A nanobody against the cytochrome b6-f complex iron-sulfur subunit

The target, the cytochrome b6-f complex iron-sulfur subunit, has this sequence: MSESAAQEIPMSRRQLLSFVTGGAIAATTAATLYPVVLYFLPPSTAGGGEGVAAKDKEGKDISVSKLLAAATPGEPVLTLGLDVNGGDATYIVINDQKEIANFGINAVCTHLGCVVPWDNGAKQFKCPCHGSVYNADGGLERGPAPQPLALVKATVSDDKVLIAPWTEQDFRCTDLWCNKDPYWVK

The binder, a nanobody, starts as: QVQLVESGGGLVQAGGSLRLSCAASGFTAPIVNTWWYRQAPGKEREWVAAINYEGTKTWYADSVKGRFTISRDNAKNTVYLQMNSLKPEDTAVYYCNVITIDRNLQVTEYWGQGTQVTVSA

Backbone model:
């Protein structure tokens, strides 16, 4: 007898049993594989997890070779916050020789969370929402934002830029103590 | 071979003074800033003082202001921490920390191995 006997579904008992059995197998497999997969995956040593590949506006991993071919020397390149892992919009920093820095800059303004565009003429990040200004390394130059833009680690690997939390000393030490864990660390 | 070597630690009575040195060698990239940190047993590492490369700006933790003075001698590539009016609470391993940024925008952090300072009551 089909468990859906109260439903008027035109289904053979064999078809219904197959759907229920297939669904149960899928759910059980997922429930049993998930903890096994987590057991064998290396645990995060920093709690921040491993880096994620920076994404373009279409949600594809950015190709370093294509990014550099199209980049303007010295102009940071915005990754458009479409990271499928929920990362903030982030600038990839390049020098005048189109070499990628080992740090990136979180593009989210520390005032109220607007994405801050780069002004290449001024060599500054200028937030259009309330007028905060940040210099080329994301250091705070003018409020109302209370903090510099957050740093991220940026690593070039396998033609991708991997983005991870910056947990080391903040090297920009300008208007803040050059001394404490960065404000975005826990 | 990049090295940071702290020296000048030791045992001193409360009210006494010590001068720590942090000698930097083998660096090919510009040093941005130099920091002193300390770590007492069972406590987290805490910041003590900082100086910029030019030696024109200094910063101090509130717990050491007026007692500690950071300075540098760029000819010797050495940063000093003069510690006066020492208290038992200043007992810790003192570390220097240096950050460099090269022309390829590669930021690197270096730590020394530390020097023990012990202040007896």
């Amino acid at each position: 007898m089909s468990e859906s006997a109260a439903q008027e579904i035109p289904m053979s008992r064999r078809q219904l049993l197959s759907f229920v059995t297939g669904g149960a197998i899928a759910a059980t497999t997922a429930a049993t594989l998930y903890p096994v997969v987590l057991y064998f995956l290396p645990p995060s040593t920093a709690g921040g997890g491993e880096g994620v590949a920076a994404k373009d506006k279409e949600g594809k991993d950015i190709s370093v070779s294509k990014l550099l071919a199209a980049a303007t020397p010295g102009e940071p390149v915005l990754t458009l916050g479409l990271d499928v892992n929920g990362g903030d919009a982030t600038y990839i920093v390049i020098n005048d020789q189109k070499e990628i820095a080992n740090f990136g800059i979180n593009a989210v303004c520390t005032h109220l969370g607007c994405v801050v565009p780069w002004d290449n003429g001024a060599k500054q990040f200028k937030c259009p929402c309330h007028g905060s200004v940040y210099n080329a390394d994301g250091g705070l130059e003018r409020g109302p934002a209370p903090q510099p833009l957050a740093l991220v680690k940026a690593t070039v690997s396998d033609d991708k830029v991997l983005i991870a939390p910056w947990t080391e000393q903040d090297f920009r030490c300008t208007d803040l103590w050059c001394n404490k864990d960065p404000y975005w660390v826990k | 071979q990049v090295q940071l070597v702290e020296s000048g630690g030791g045992l001193v009575q409360a009210g006494g003074s010590l001068r720590l040195s942090c000698a930097a060698s083998g660096f090919t990239a510009p040093i941005v800033n130099t920091w002193w940190y300390r770590q007492a047993p069972g406590k987290e590492r805490e910041w003590v003082a900082a100086i910029n490369y030019e030696g024109t700006k200094t910063w101090y933790a509130d717990s050491v202001k007026g007692r500690f003075t950071i300075s540098r001698d760029n000819a010797k590539n050495t940063v000093y921490l003069q510690m006066n009016s020492l208290k038992p609470e200043d007992t810790a391993v003192y570390y220097c920390n240096v950050i460099t940024i090269d022309r390829n925008l590669q930021v690197t952090e270096y730590w020394g191995q530390g020097t023990q300072v012990t202040v007896s009551a």

Numbering is sequential along each chain. The site is mostly loops: target residues V93 to N95, E99 to N102, D137 and much of W166 to D181, with F103 on a strand. The nanobody's CDR3 hydrogen-bonds to target N95, I100 and N102 and rests against target F103, W166 and F171. Binder W35, Y37, W47 and W59 meet the loop carrying target Q169, C178 and N179.

All structures and binding effects here are computed predictions, not measurements. Each variant is made from, and compared with, the best design so far, called the baseline.

What do the mutations N33K in CDR1 and I101L in CDR3 do together? Predicted binding is reduced. Binder N33 only grazes target C173, and binder I101 grazes target F103 and F171. The variant has no reliable pose, so the contacts leave the loss unexplained.

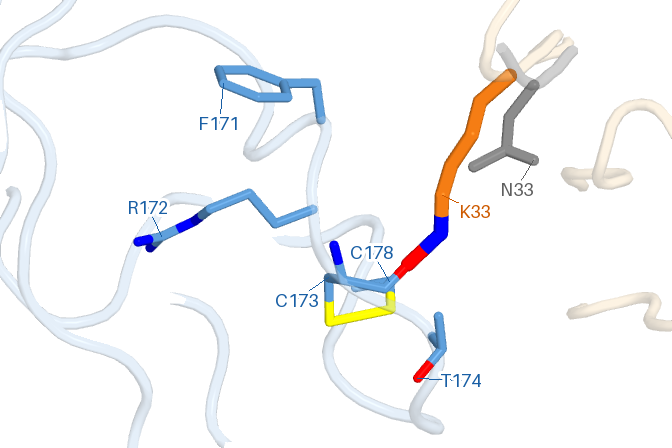
N33K near target F171 and C173, with the old side chain gray, the new one orange and target residues blue. Here and below, any dashes link polar atoms that lie close in one sampled model; the discussion ignores those that don't recur across predictions.

How does Q106L in CDR3 fare? It ranks lower. The glutamine hydrogen-bonds to the backbone of target I100 and lies against target N102. Leucine's side chain cannot form that bond, a plausible cause, though its placement is uncertain.

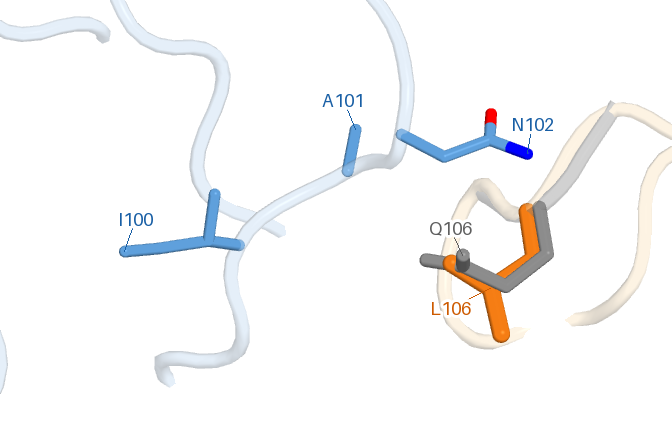
Q106L beside target I100, A101 and N102.

What about N104R, in the same loop? Predicted binding is greatly improved, and this variant becomes the baseline. The asparagine only brushes the target, whereas arginine lies against target E99 and forms a salt bridge with it. A long, positive side chain appears to suit this acidic neighbor. A close approach of like charges, binder E109 and target E168, also disappears.

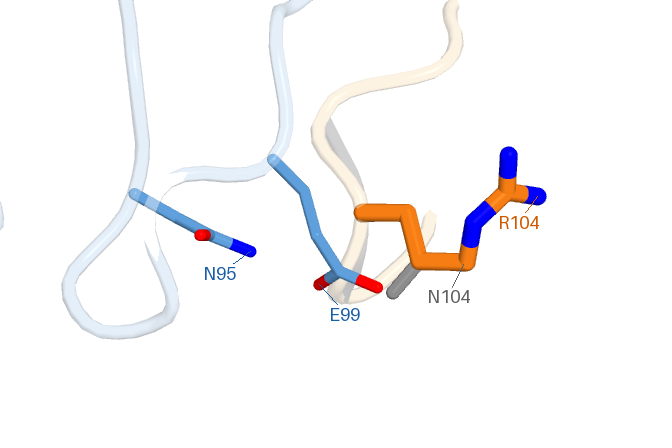
N104R with target N95 and E99.

What happens when its neighbors change, with R103Y and L105P? The predicted effect is strongly negative, and no dependable pose emerges. In the baseline, the backbones of binder R103 and L105 hydrogen-bond to target N95 and N102, respectively. Proline lacks an amide hydrogen and constrains the backbone, so it may disrupt this pairing, although the tyrosine could contribute.

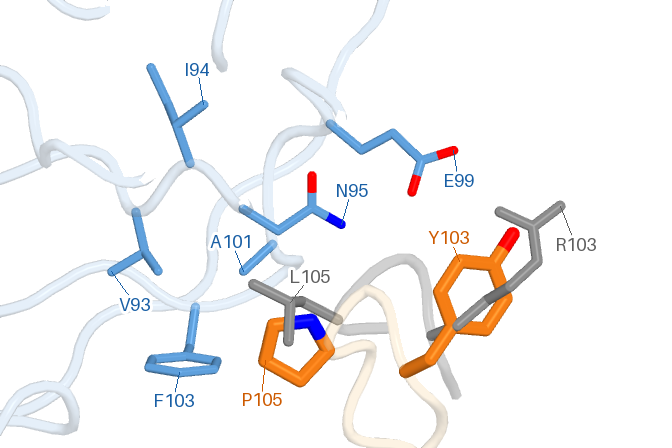
R103Y and L105P near target I94, N95 and A101.

And R104K with L105Y? This variant is inferior by the score. Tyrosine keeps leucine's contacts with target I94, N95, A101 and N102 and adds V93. Lysine still touches target E99 but makes no salt bridge, a loss that may outweigh the extra packing.

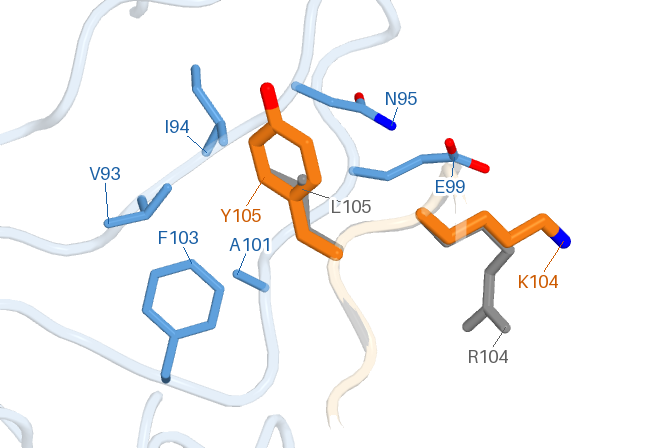
R104K and L105Y with target V93, N95 and E99.

What if R104K is paired with V107W? Predicted binding is sharply reduced. Binder V107 sits against target F103, W166 and F171, where tryptophan may be too bulky. The salt bridge to target E99 is also at risk, but the variant cannot be placed reliably.

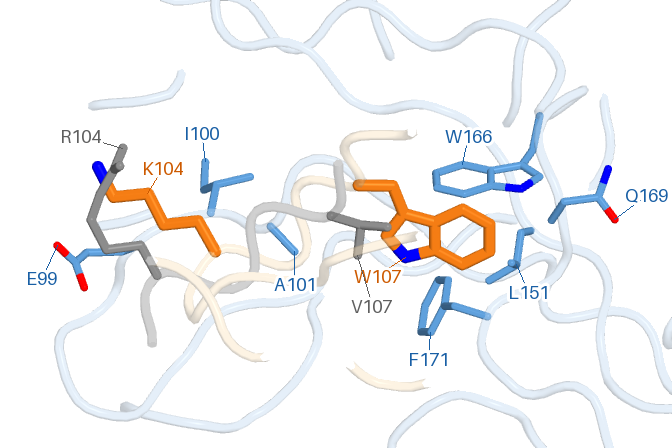
R104K and V107W, laid onto the earlier design's pose, near target E99, W166 and F171.

Where does N97R with V107G rank? Far lower. Binder N97 hardly reaches target Q169, while glycine strips away the side chain that meets the target's aromatic cluster. Lost packing is a reasonable suspect, but the pose is unresolved and the arginine may share the blame.

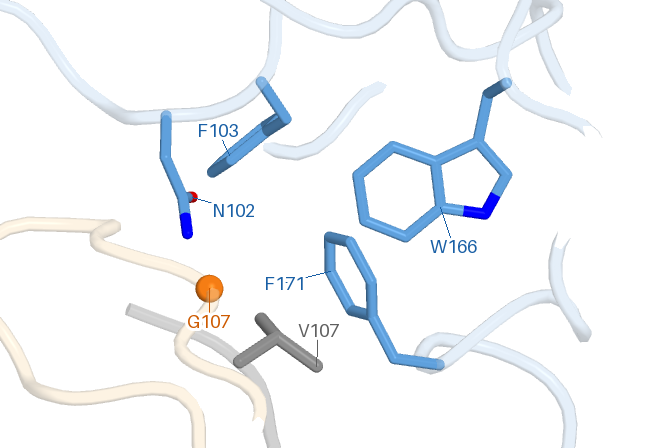
V107G among target N102, F103, W166 and F171.

What follows from Y53D in CDR2 and I101R in CDR3? The pair is predicted to stabilize the complex, and both mutations join N104R in the baseline. Binder position 53 has no persistent target contact before or after. Neither does the isoleucine, but the arginine replacing it forms a salt bridge with target D137. That suggests an explanation, although neither mutation is tested alone.

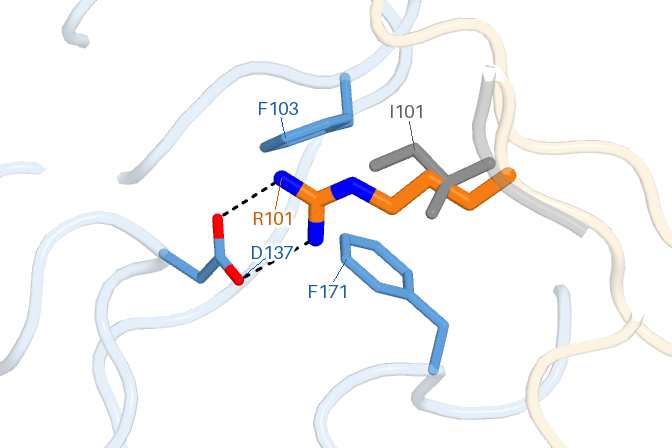
I101R with target F103, D137 and F171.

Does R103S make a difference? Predicted binding is essentially unchanged, and the baseline keeps arginine. Both residues hydrogen-bond to target N95 through their backbone, which probably explains why the shorter side chain is tolerated.

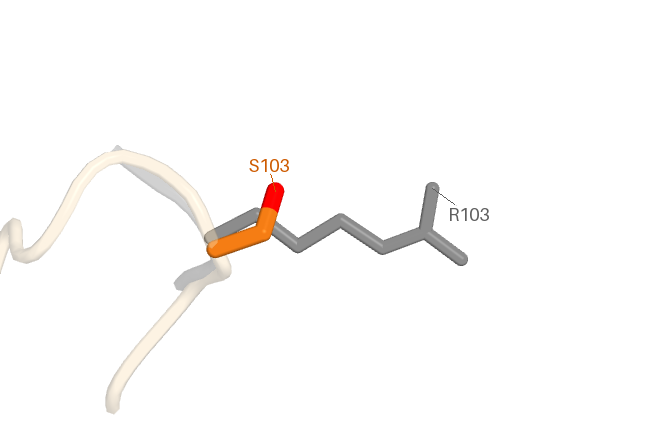
R103S, with no target residue near enough to draw.

How do V32F in CDR1 and Q106S fare together? They rank much lower, with no trustworthy pose. Binder V32 only skims target F171. Serine may be too short to make glutamine's bond to the backbone of target I100, though the added bulk of phenylalanine could also matter.

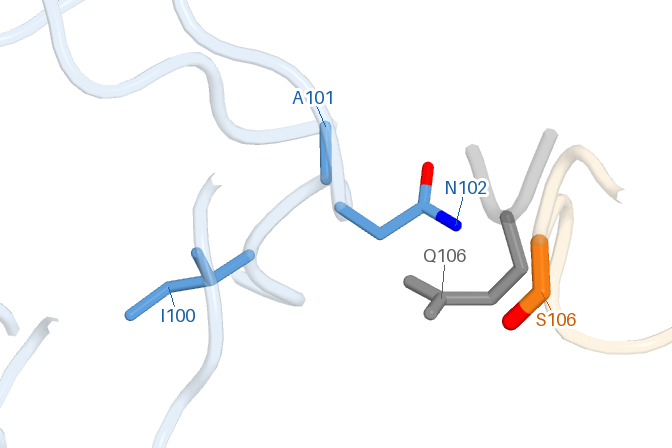
Q106S, laid onto the earlier design's pose, beside target I100, A101 and N102.

What does N33Y do alongside the reversion R104N? The predicted effect is negative. Tyrosine turns glancing contacts with target F171 and C173 into packing. Binder N104 still touches target E99 but lacks the salt bridge, and the new packing apparently does not compensate.

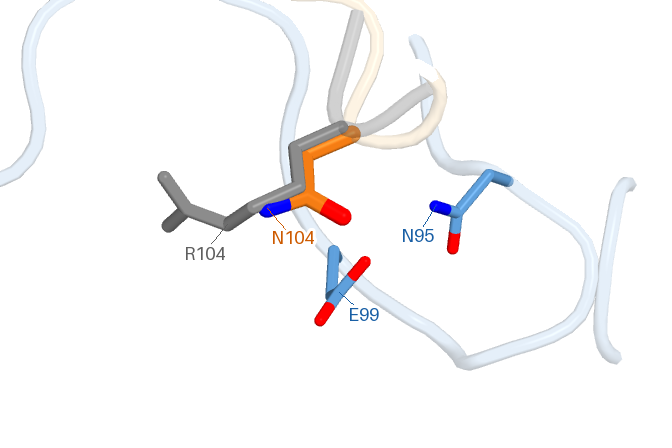
R104N near target N95 and E99.

What about R103Y with Q106D? The pair is predicted to destabilize the complex greatly. Tyrosine loses the backbone bond to target N95, and aspartate bonds to the backbone of target N102 instead of I100. Binder L105 and E109 also lose their bonds to the backbones of target N102 and Q169, respectively. The disturbance seems to spread along CDR3.

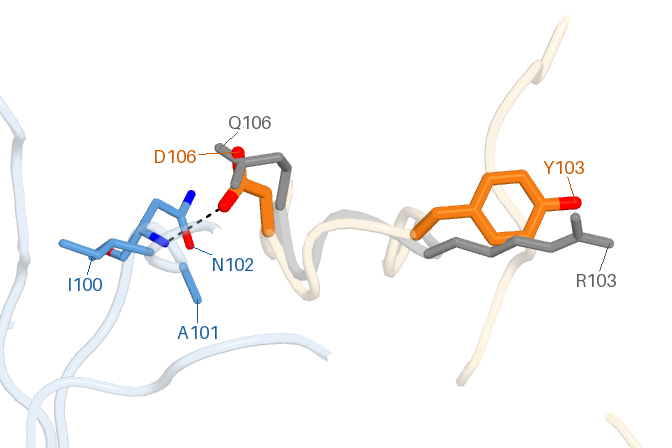
R103Y and Q106D with target I100, A101 and N102.

How does V107W behave alone? It is far inferior by the score, so this mutation is harmful even without R104K. No convincing pose is found, but the large ring probably cannot fit where valine meets target F103, W166 and F171.

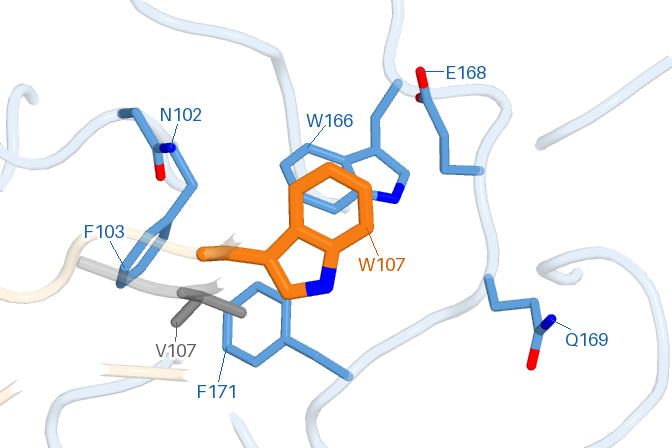
V107W among target F103, W166 and F171.

What if I99S in CDR3 accompanies R104N? The ranking is about level, and the baseline stays. Serine gives up isoleucine's packing against target Q169 and F171, and the salt bridge to target E99 goes too. The contacts do not explain why this costs so little, which cautions against treating that bridge as essential.

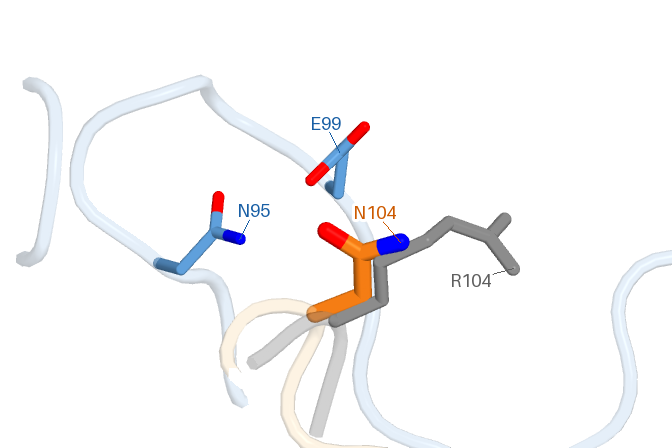
R104N beside target N95 and E99.

And V107Y? Predicted binding is greatly reduced. Tyrosine keeps the backbone bond to target N102 and the packing against target F103 and F171, but loses target W166. Valine's compact, branched shape seems to fit this cluster better than a ring does.

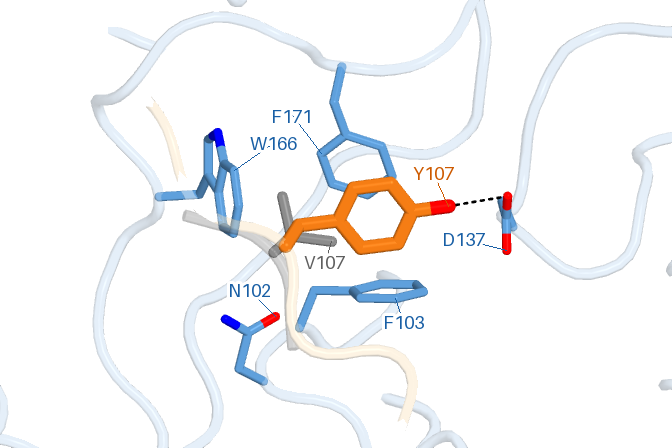
V107Y with target N102, F103, W166 and F171.

What is the effect of R101K? Predicted binding is roughly unchanged, so arginine stays. Lysine preserves the salt bridge to target D137 and adds packing against target F103 and F171. Either long, positive side chain appears to serve here.

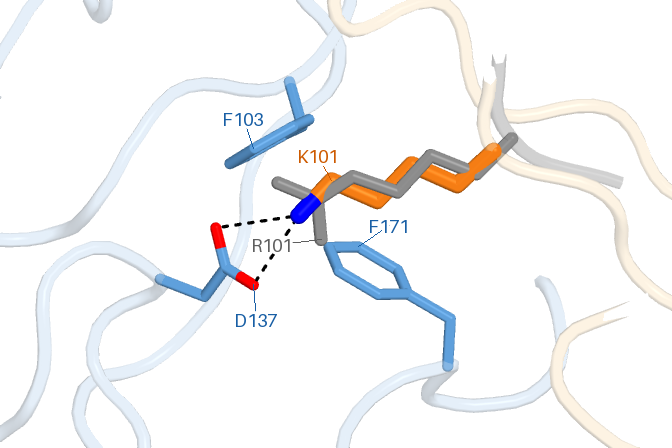
R101K near target F103, D137 and F171.

How do N33D and L105Q compare with the baseline? They rank far lower. Glutamine keeps the backbone bond to target N102 and the contact with A101, but no longer rests on target N95. Aspartate loses a faint contact with target C173. Making binder position 105 polar may be costly, though the new charge in CDR1 could be too.

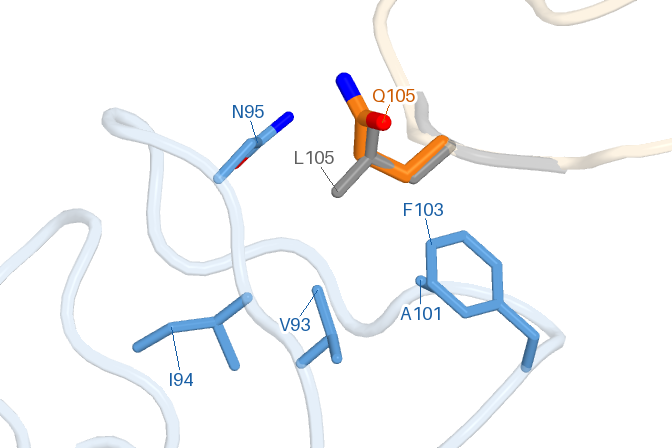
L105Q beside target I94, N95 and A101.

What does L105T do? Its predicted effect is negative. Threonine retains leucine's contacts with target N95, A101 and N102, but binder R104 lets go of target E99 and binder R103 takes over the salt bridge. Binder E109 also approaches the like-charged target E168. The cost may lie in these indirect shifts.

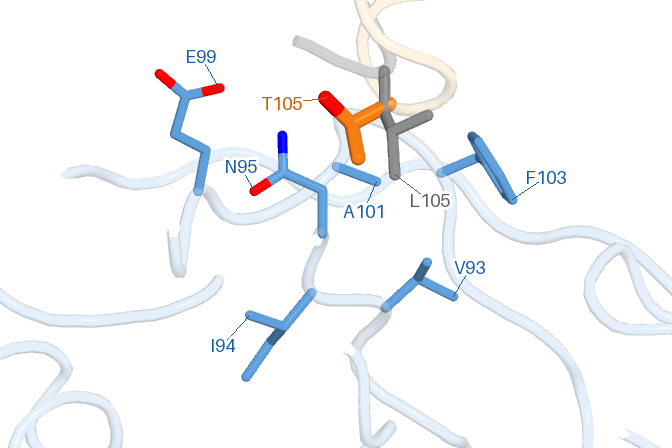
L105T with target N95, E99 and A101.

The best design overall carries Y53D, I101R and N104R. It ranks far higher than the start, and its interface is predicted with moderate confidence. Its sequence is: QVQLVESGGGLVQAGGSLRLSCAASGFTAPIVNTWWYRQAPGKEREWVAAINDEGTKTWYADSVKGRFTISRDNAKNTVYLQMNSLKPEDTAVYYCNVITRDRRLQVTEYWGQGTQVTVSA

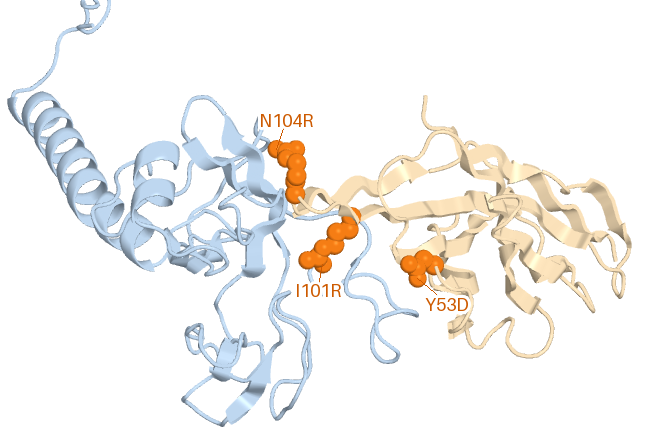
The final complex, with the target pale blue, the binder pale orange and the side chains changed by Y53D, I101R and N104R as orange spheres.

So what does this target want from a binder? The predictions favor a CDR3 that hydrogen-bonds along target N95 to N102 and offers positive charges to nearby acids. Arginine at binder position 104, facing target E99, gives the clearest gain, although one double mutant does about as well without it. Arginine or lysine at binder position 101 pairs with target D137. Binder W35, Y37, W47 and W59 hold the target loop from Q169 to N179, but no variant tests them.

Within CDR3, the predictions also favor leucine at 105, glutamine at 106 to reach the target backbone, and compact valine at 107 against the target's aromatic cluster, while 103 accepts arginine or serine. They argue against large rings at 107 and, on the weaker evidence of paired mutations, against glycine there, proline at 105 and tyrosine at 103.